A tryptophan on a helix of ChaB, a bacterial protein annotated as a cation transport regulator, is the most distinctive residue of the site studied here. The binder is an antibody Fv. All structures and binding effects described below come from computation and, however plausible, have not been measured.

Target sequence: MSYQSNRELPESVRDRLSETAQHFYRVAFNSAIQWYGEETKAHQIAWSAVRNQAVSLNSAIVEVL

Starting design: VH: QVQLVQSGAEVKKPGASVKVSCKASGYNISRDFTTWVRQAPGQGLEWMGWINKFLNMDNYAQRLQGRVTMTTDTSTSTAYMELRSLRSDDTAVYYCARSPFSSFLSGTLSLDPWGQGTLVTVSS VL: DIQMTQSPSSLSASVGDRVTITCRASQSISNYLNWYQQKPGKAPKLLISAASSLASGVPSRFSGSGSGTDFTLTISSLQPDDFATYYCQQTYRPPFTFGQGTKLEIK

Computed backbone of the complex, before any changes:
């Protein structure tokens, strides 16, 4: 399963992330799901990618995990 | 600037293990991907696997699954590749290479730079 | 696994020649293809990413094109420094396989 647009992301993701962060989430998720085939792992990797990028961008991203 | 320096050549017997190190400078090794590629004498390049510690991601080539472990030590800025149960056809130059996290997001996954290579010879 | 096949396996050319090397994927890989140059005894060096994007510091005589399954690397006017082995690599899905290489020799 993959997400073709930010609108397709779970509401819990869309509600907590900016549009730019949602894009990064989606790219990381789609790669991870293709490679691991495990949704839980793919979500974990996607959140980690957003955090990794947020540190680099110095952006205010609210994340509760 | 960005540089990868690998440990020296090794000679091993079949059945032993080898652990090759790759020291990174100029970037945070744990936030980027470290890829391992090997090249048998006179042969082409073989992708072995990669790791990103921050993302908790690793993938290994299927033919090496079970024999290879890739790790990253953030405190020493060093990546390691351990290959166990060595066979003569594991004789090769082993390279580490960096893929920036941004290249993962764009999908390019470019390998730049590369370490200088580590010759591992497996002979009886 | 995605197989990458390069053509030719080797070729001889003269300084100033236009050289074209091809790479074919066993399935569509969009534009997820990189090119590397390797000289004897040295590590590979990135030339091109995403099929056509020239890496920093790479001379403009190098160019790449293609998408899907068929890709080319072109050297518009061969220089002495260009005699090397060239590899393509797909980055579409792991294992991120390389082509078998193309050795470019001086004629």
């Amino acid at each position: 399963m993959s997400y073709q647009s930010n609108r397709e992301l779970p509401e819990s993701v869309r509600d907590r992330l900016s549009e730019t962060a949602q894009h990064f989430y989606r790219v990381a998720f789609n790669s991870a799901i293709q490679w691991y085939g495990e949704e839980t792992k793919a979500h974990q990797i996607a959140w980690s990618a957003v955090r990794n990028q947020a540190v680099s961008l110095n952006s205010a991203i609210v994340e509760v995990l | 600037q960005v540089q990868l320096v690998q440990s020296g050549a090794e000679v091993k017997k079949p059945g032993a293990s080898v652990k090759v190190s790759c020291k990174a400078s100029g970037y945070n090794i744990s936030r980027d991907f470290t890829t391992w590629v090997r090249q048998a004498p006179g042969q082409g390049l073989e992708w072995m696997g990669w790791i990103n510690k921050f993302l908790n991601m690793d993938n290994y080539a299927q033919r090496l699954q079970g024999r290879v472990t890739m790790t990253t030590d953030t405190s020493t800025s060093t990546a390691y590749m351990e290959l166990r149960s060595l066979r003569s056809d594991d004789t090769a130059v082993y390279y580490c290479a960096r893929s920036p996290f941004s290249s993962f997001l764009s999908g390019t996954l470019s390998l730049d730079p590369w370490g200088q290579g580590t010759l591992v010879t497996v002979s009886s | 696994d995605i197989q990458m096949t390069q053509s030719p396996s080797s070729l001889s050319a003269s300084v100033g020649d236009r050289v074209t090397i091809t790479c074919r994927a066993s399935q569509s890989i969009s534009n997820y293809l990189n090119w590397y140059q390797q000289k004897p005894g040295k590590a590979p060096k990135l030339l091109i990413s995403a099929a056509s994007s020239l890496a920093s510091g790479v001379p403009s005589r190098f160019s790449g094109s293609g998408s899907g399954t068929d890709f080319t690397l072109t050297i518009s006017s061969l220089q002495p420094d260009d005699f090397a082995t060239y590899y393509c690599q797909q980055t579409y899905r792991p294992p991120f396989t390389f082509g078998q290489g193309t050795k470019l020799e001086i004629k």

Numbering is sequential along each chain rather than following an antibody scheme. Binder residues are marked heavy or light, and unmarked residues belong to the target.

In the starting design, which is the first lead, Trp35 lies against heavy Trp50, Met57 and Phe104 and light Pro94 and Phe96. Heavy Arg31, Phe54, Leu55 and Phe101 meet the helical stretch around Ala49 and Asn52.

## Round 1

With heavy D58T, heavy L109F and light F96Y, predicted affinity decreases. In the lead, the heavy Asp58 backbone hydrogen-bonds to Tyr36, heavy Leu109 grazes Trp35, and light Phe96 rests against that tryptophan. The variant cannot be placed reliably. Added bulk and a hydroxyl may crowd Trp35, but the mutations cannot be judged separately.

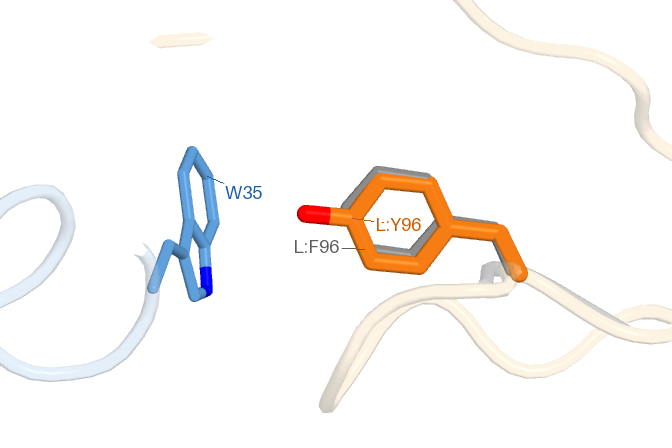
Light F96Y beside Trp35 on the earlier pose, with the old side chain gray, the new one orange and target residues blue. In every panel, a dashed line is a polar contact in that particular model; some don't hold up in repeat predictions, and the text doesn't count them.

## Round 2

Heavy L105V with light R93T scores below the current lead. Heavy Leu105 contacts Phe24 and Gln53, while light Arg93 only brushes Gln34 and Trp35. Both replacements are shorter and branch near the backbone, so they may fall short of these partners, though the variant's position is too uncertain to tell.

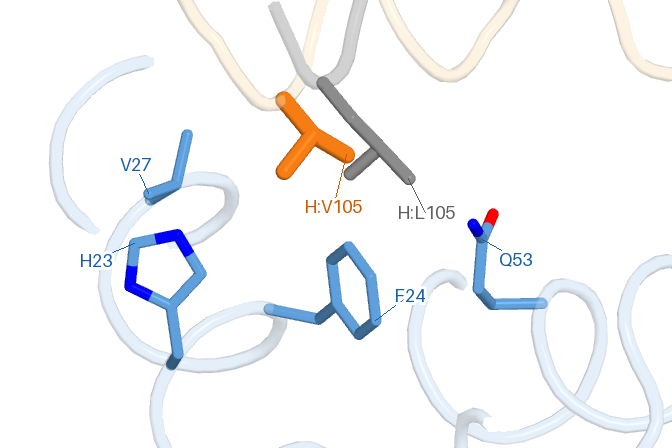
Heavy L105V with His23, Phe24, Val27 and Gln53.

## Round 3

Heavy R31L alone is predicted to bind worse. The arginine hydrogen-bonds to both the side chain and backbone of Asn52 and lies against Val55. No dependable pose emerges with leucine. Its side chain cannot donate hydrogen bonds, which probably matters in this starting arrangement.

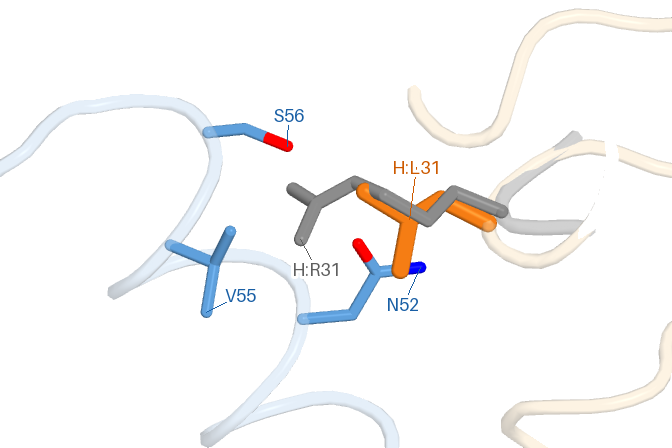
Heavy R31L with Asn52, Val55 and Ser56.

## Round 4

Combining heavy F101L, heavy L105Q and light Y92F is expected to reduce affinity. Heavy Phe101 covers Ala49, Asn52 and Gln53, heavy Leu105 meets Phe24, and light Tyr92 skims Gln34 and Trp35. The new contacts are unresolved. Losing an aromatic ring or putting a polar amide beside Phe24 could each weaken hydrophobic packing.

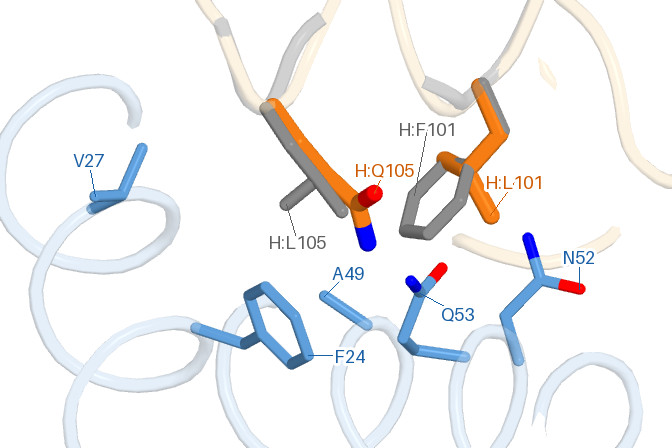
Heavy L105Q and F101L on the earlier pose, with Phe24, Val27, Ala49, Asn52 and Gln53.

## Round 5

Predicted affinity falls with heavy R31W, and the binder has no well-defined position. Tryptophan has a hydrogen-bond donor, but its rigid ring is unlikely to reproduce the bonds that flexible arginine makes to Asn52. As with leucine, a hydrophobic surface near Val55 appears not to compensate.

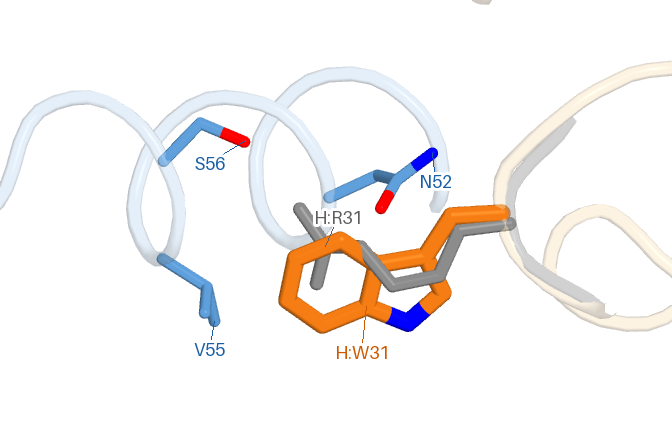
Heavy R31W on the earlier pose, with Asn52, Val55 and Ser56.

## Round 6

The pair heavy F101Y and light R93K scores below the current lead. Both are conservative, yet the model no longer settles on a pose. A hydroxyl may fit poorly where heavy Phe101 meets Ala49, Asn52 and Gln53, or lysine may not replace arginine beside Gln34 and Trp35.

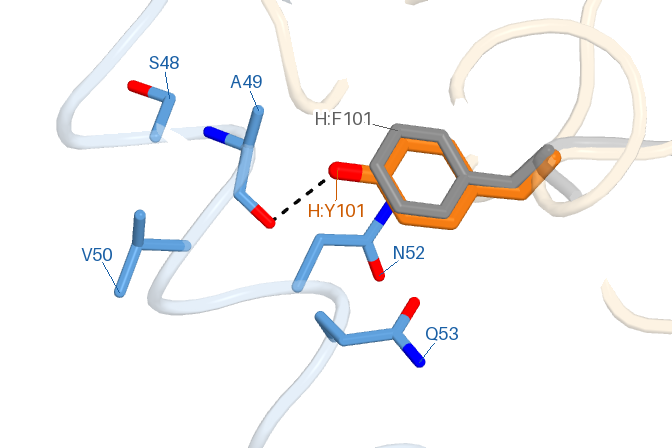
Heavy F101Y with Ala49, Asn52, Gln53 and neighboring residues.

## Round 7

A variant carrying heavy L55P and F104N is predicted to bind worse. Heavy Leu55 sits on Ser48 and Ala49, and heavy Phe104 spans Ala28, Ser31 and Trp35. No trustworthy structure shows the replacements. Proline restricts the loop backbone and asparagine lacks a broad nonpolar face, so either could be responsible.

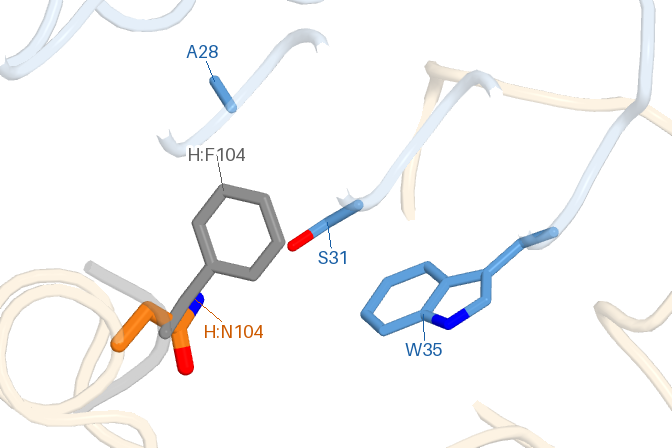
Heavy F104N on the earlier pose, with Ala28, Ser31 and Trp35.

## Round 8

With heavy S99G, predicted affinity increases sharply. Neither the serine nor the glycine, at the base of CDR-H3, makes a lasting contact with the target, so contacts do not explain the gain. Glycine may free space or allow a backbone conformation that presents the loop better. This variant becomes the current lead.

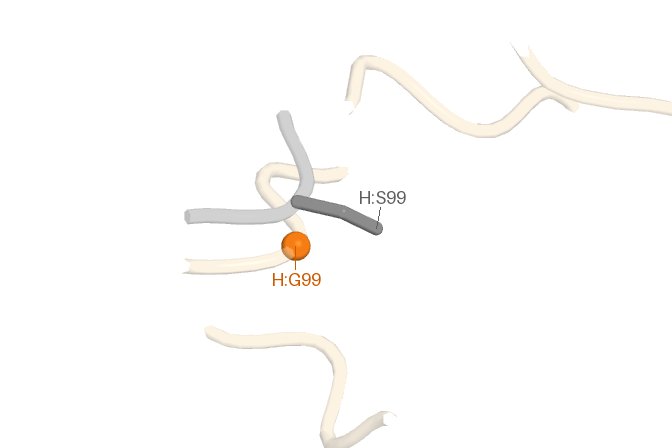
Heavy S99G, with no target residue near enough to be drawn.

## Round 9

Heavy M57A together with light P94L is expected to enhance affinity. Alanine keeps the methionine's contact with Ile45. Light Pro94 lay against Gln34 and Trp35, whereas the leucine contacts Trp35 and Tyr36 and forms a backbone-to-backbone hydrogen bond with Trp35. Replacing proline frees a backbone NH, which plausibly permits this bond.

The pose also shifts. Heavy Phe33 and Trp50 move against Trp35, heavy Trp50 also reaches Tyr36, and heavy Arg31 lets go of Asn52. Neither mutation is tested alone, and both are carried forward.

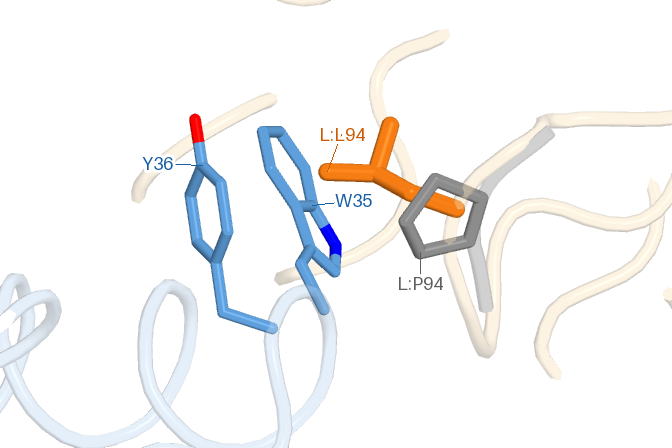
Light P94L with Trp35 and Tyr36, the old binder overlaid on the new pose.

## Round 10

Heavy F33Y, heavy L55M and light F96I together score far below the current lead. The two phenylalanines contact Trp35, and heavy Leu55 lies on Ile45 and Ala49. The variant's placement is unreliable. Altering both rings may disrupt the pocket around Trp35, although the methionine could also contribute.

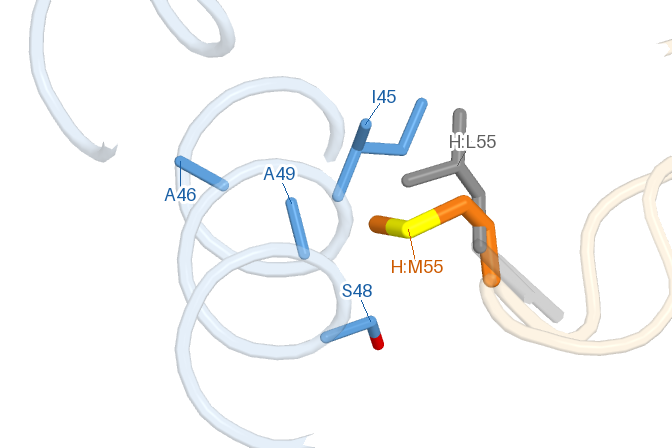
Heavy L55M on the earlier pose, with Ile45, Ala46, Ser48 and Ala49.

## Round 11

Light R93Q by itself causes a large decrease in predicted affinity. In the current lead, this arginine hydrogen-bonds to the Gln34 backbone and lies along Trp35. Glutamine yields no convincing pose. Shorter and uncharged, it probably cannot match the combination of reach, hydrogen bonding and contact with an aromatic ring that arginine offers.

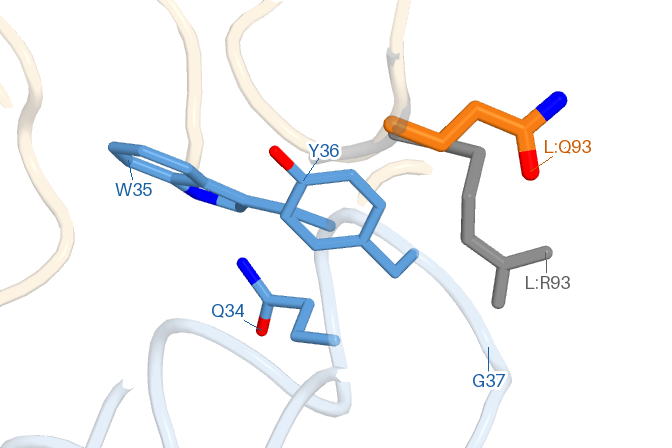
Light R93Q on the earlier pose, with Gln34, Trp35, Tyr36 and Gly37.

## Round 12

The single mutation light F96V is predicted to bind much worse. Phenylalanine reaches Trp35, while valine has no stable contact with the target. Heavy Trp50 also loses Tyr36, heavy Phe54 loses its backbone bond to Asn52, and light Tyr32 leaves Gln34. New backbone bonds from heavy Leu55 to Gln44 and heavy Asn56 to Lys41 do not compensate. The phenyl ring therefore seems to help seat the whole interface.

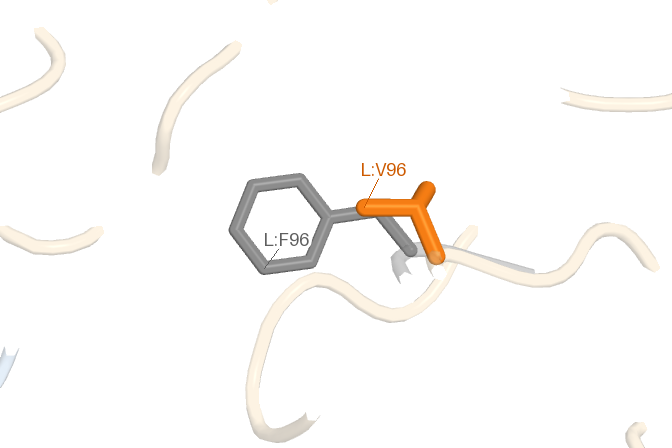
Light F96V, with the old binder overlaid on the new pose and no target residue near enough to be drawn.

## Round 13

Heavy D58V is expected to reduce affinity greatly, and the binder's position becomes uncertain. The aspartate makes only marginal contact with Tyr36 in the current lead, so lost contacts hardly explain the result. Valine, like the threonine of round 1, branches near the backbone and lacks the charge, which might disturb CDR-H2.

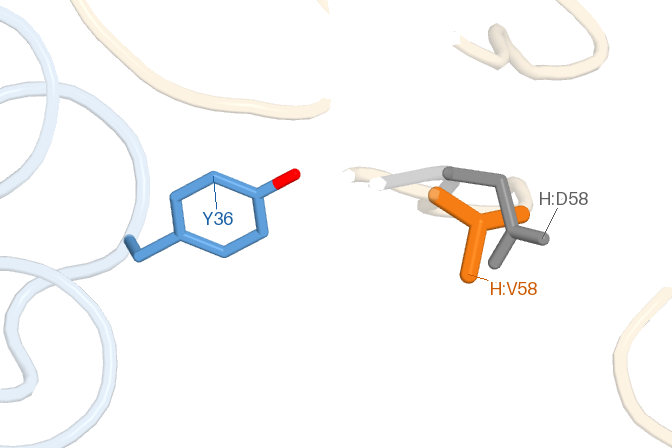
Heavy D58V beside Tyr36.

## Round 14

The combination of heavy R31Y, heavy T108N and light S30N scores above the current lead and replaces it. Heavy Arg31 gives up a hydrogen bond to Gln53, and none of the new side chains holds a steady target contact. Elsewhere, the backbones of heavy Leu105 and Gly107 gain hydrogen bonds to Ser31, while heavy Ala57 leaves Ile45.

The benefit may come from better seating of CDR-H3, but it cannot be assigned to one mutation. Arginine may be more dispensable than in rounds 3 and 5 because its Asn52 bonds are already gone.

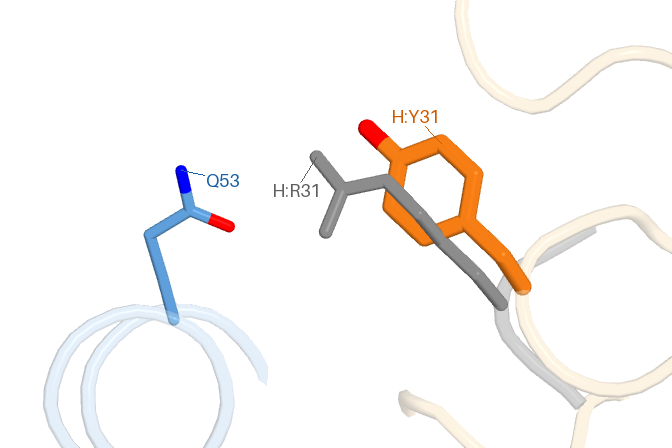
Heavy R31Y beside Gln53.

## Round 15

Predicted affinity drops steeply with heavy G107V and light L94V. The heavy Gly107 backbone hydrogen-bonds to Ser31, Gln34 and Trp35; valine keeps none of these bonds, and heavy Leu105 loses its own to Ser31. Light Val94 retains the backbone bond to Trp35 but loses leucine's packing with Trp35 and Tyr36.

CDR-H2 gains contacts with Ile45 and Tyr36, to no net benefit. Plausibly, one valine is too bulky for a close backbone approach and the other too short to pack.

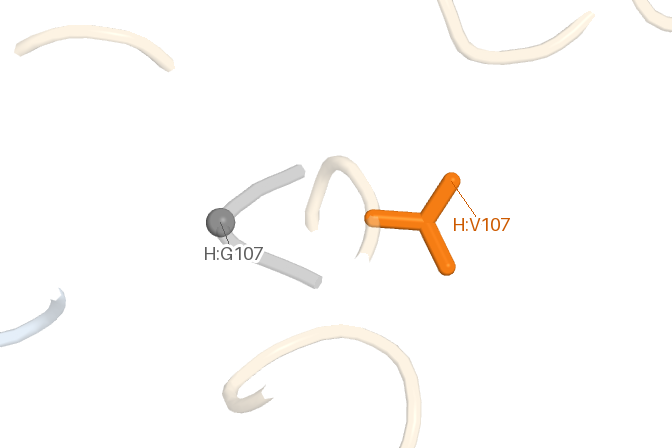
Heavy G107V, with the old binder overlaid on the new pose and no target residue near enough to be drawn.

## Round 16

Heavy F33L plus light T91I is predicted to bind far worse. Both positions serve Trp35, heavy Phe33 through its ring and light Thr91 through a backbone hydrogen bond. The new geometry is undetermined. Leucine may leave a gap, or the larger isoleucine may displace the bonding backbone.

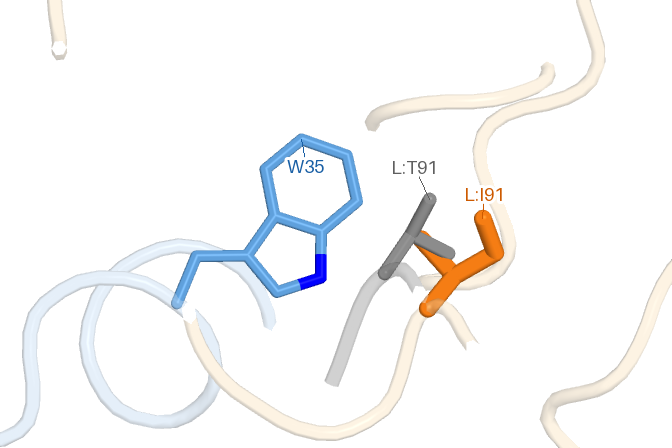
Light T91I beside Trp35.

## Round 17

Heavy L105G alone scores well below the current lead, with no reliable pose. The leucine now covers Phe24 and Val27 while its backbone bonds to Ser31. Glycine removes the side chain and probably loosens the loop. Together with the earlier valine and glutamine variants, this suggests a need for a sizeable nonpolar group.

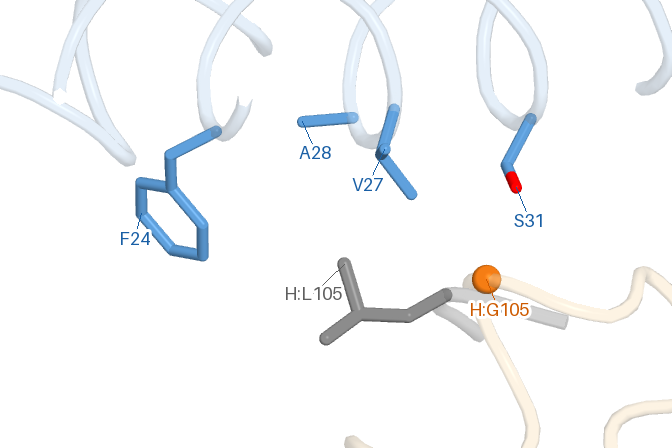
Heavy L105G on the earlier pose, with Phe24, Val27, Ala28 and Ser31.

## Round 18

Introducing heavy L55T, heavy F101I and light R93A is expected to reduce affinity substantially. Heavy Leu55 contacts Ile45 and Ala49 and makes a backbone bond to Ser48, heavy Phe101 meets Phe24, and light Arg93 engages Gln34 and Trp35. The variant cannot be positioned with confidence. Each side chain shrinks, and round 11 suggests that losing the arginine could be enough.

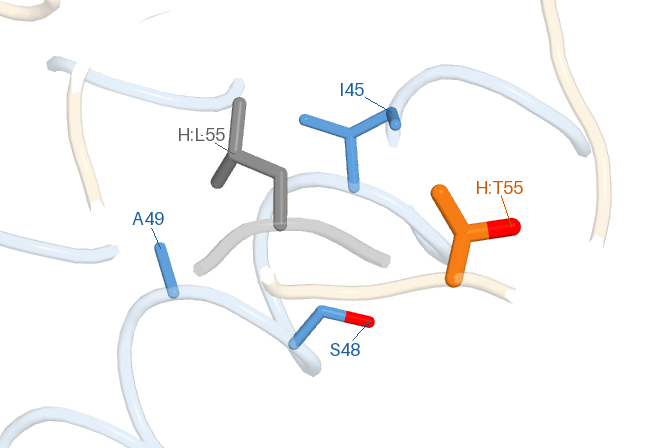
Heavy L55T on the earlier pose, with Ile45, Ser48 and Ala49.

## What the target favors

The best design is the lead from round 14, carrying heavy R31Y, M57A, S99G and T108N and light S30N and P94L. Its interface is modelled with confidence, and it is predicted to bind far better than the starting design.

Final design: VH: QVQLVQSGAEVKKPGASVKVSCKASGYNISYDFTTWVRQAPGQGLEWMGWINKFLNADNYAQRLQGRVTMTTDTSTSTAYMELRSLRSDDTAVYYCARGPFSSFLSGNLSLDPWGQGTLVTVSS VL: DIQMTQSPSSLSASVGDRVTITCRASQSINNYLNWYQQKPGKAPKLLISAASSLASGVPSRFSGSGSGTDFTLTISSLQPDDFATYYCQQTYRLPFTFGQGTKLEIK

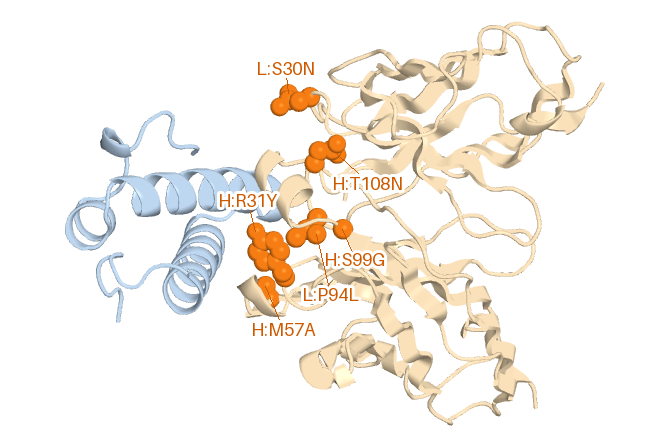
The final complex, with the target pale blue, the binder pale orange and side chains that differ from the start as orange spheres.

The predictions favor enclosing Trp35 with large nonpolar side chains: aromatics at heavy 33, 50 and 104 and light 96, and leucines at heavy 109 and light 94. Backbone hydrogen bonds from light Thr91 and Leu94 complete the pocket, while light Arg93 and Tyr32 bond to the adjacent Gln34.

On either side, the models favor hydrophobic cover, with heavy Phe101 and Leu105 on the Phe24 and Val27 patch, and heavy Phe54 and Leu55 along the stretch from Ile45 to Gln53. They also favor glycine at heavy 99, and a CDR-H3 backbone that approaches Ser31 closely through heavy Gly107.

Single mutations give the firmest guidance: keep heavy Gly99, and avoid shrinking light Phe96 or heavy Leu105, replacing light Arg93, or putting valine at heavy 58. Combined mutations add weaker warnings against bulk at heavy 107, a shorter side chain at light 94, and smaller or more polar residues in the hydrophobic patches.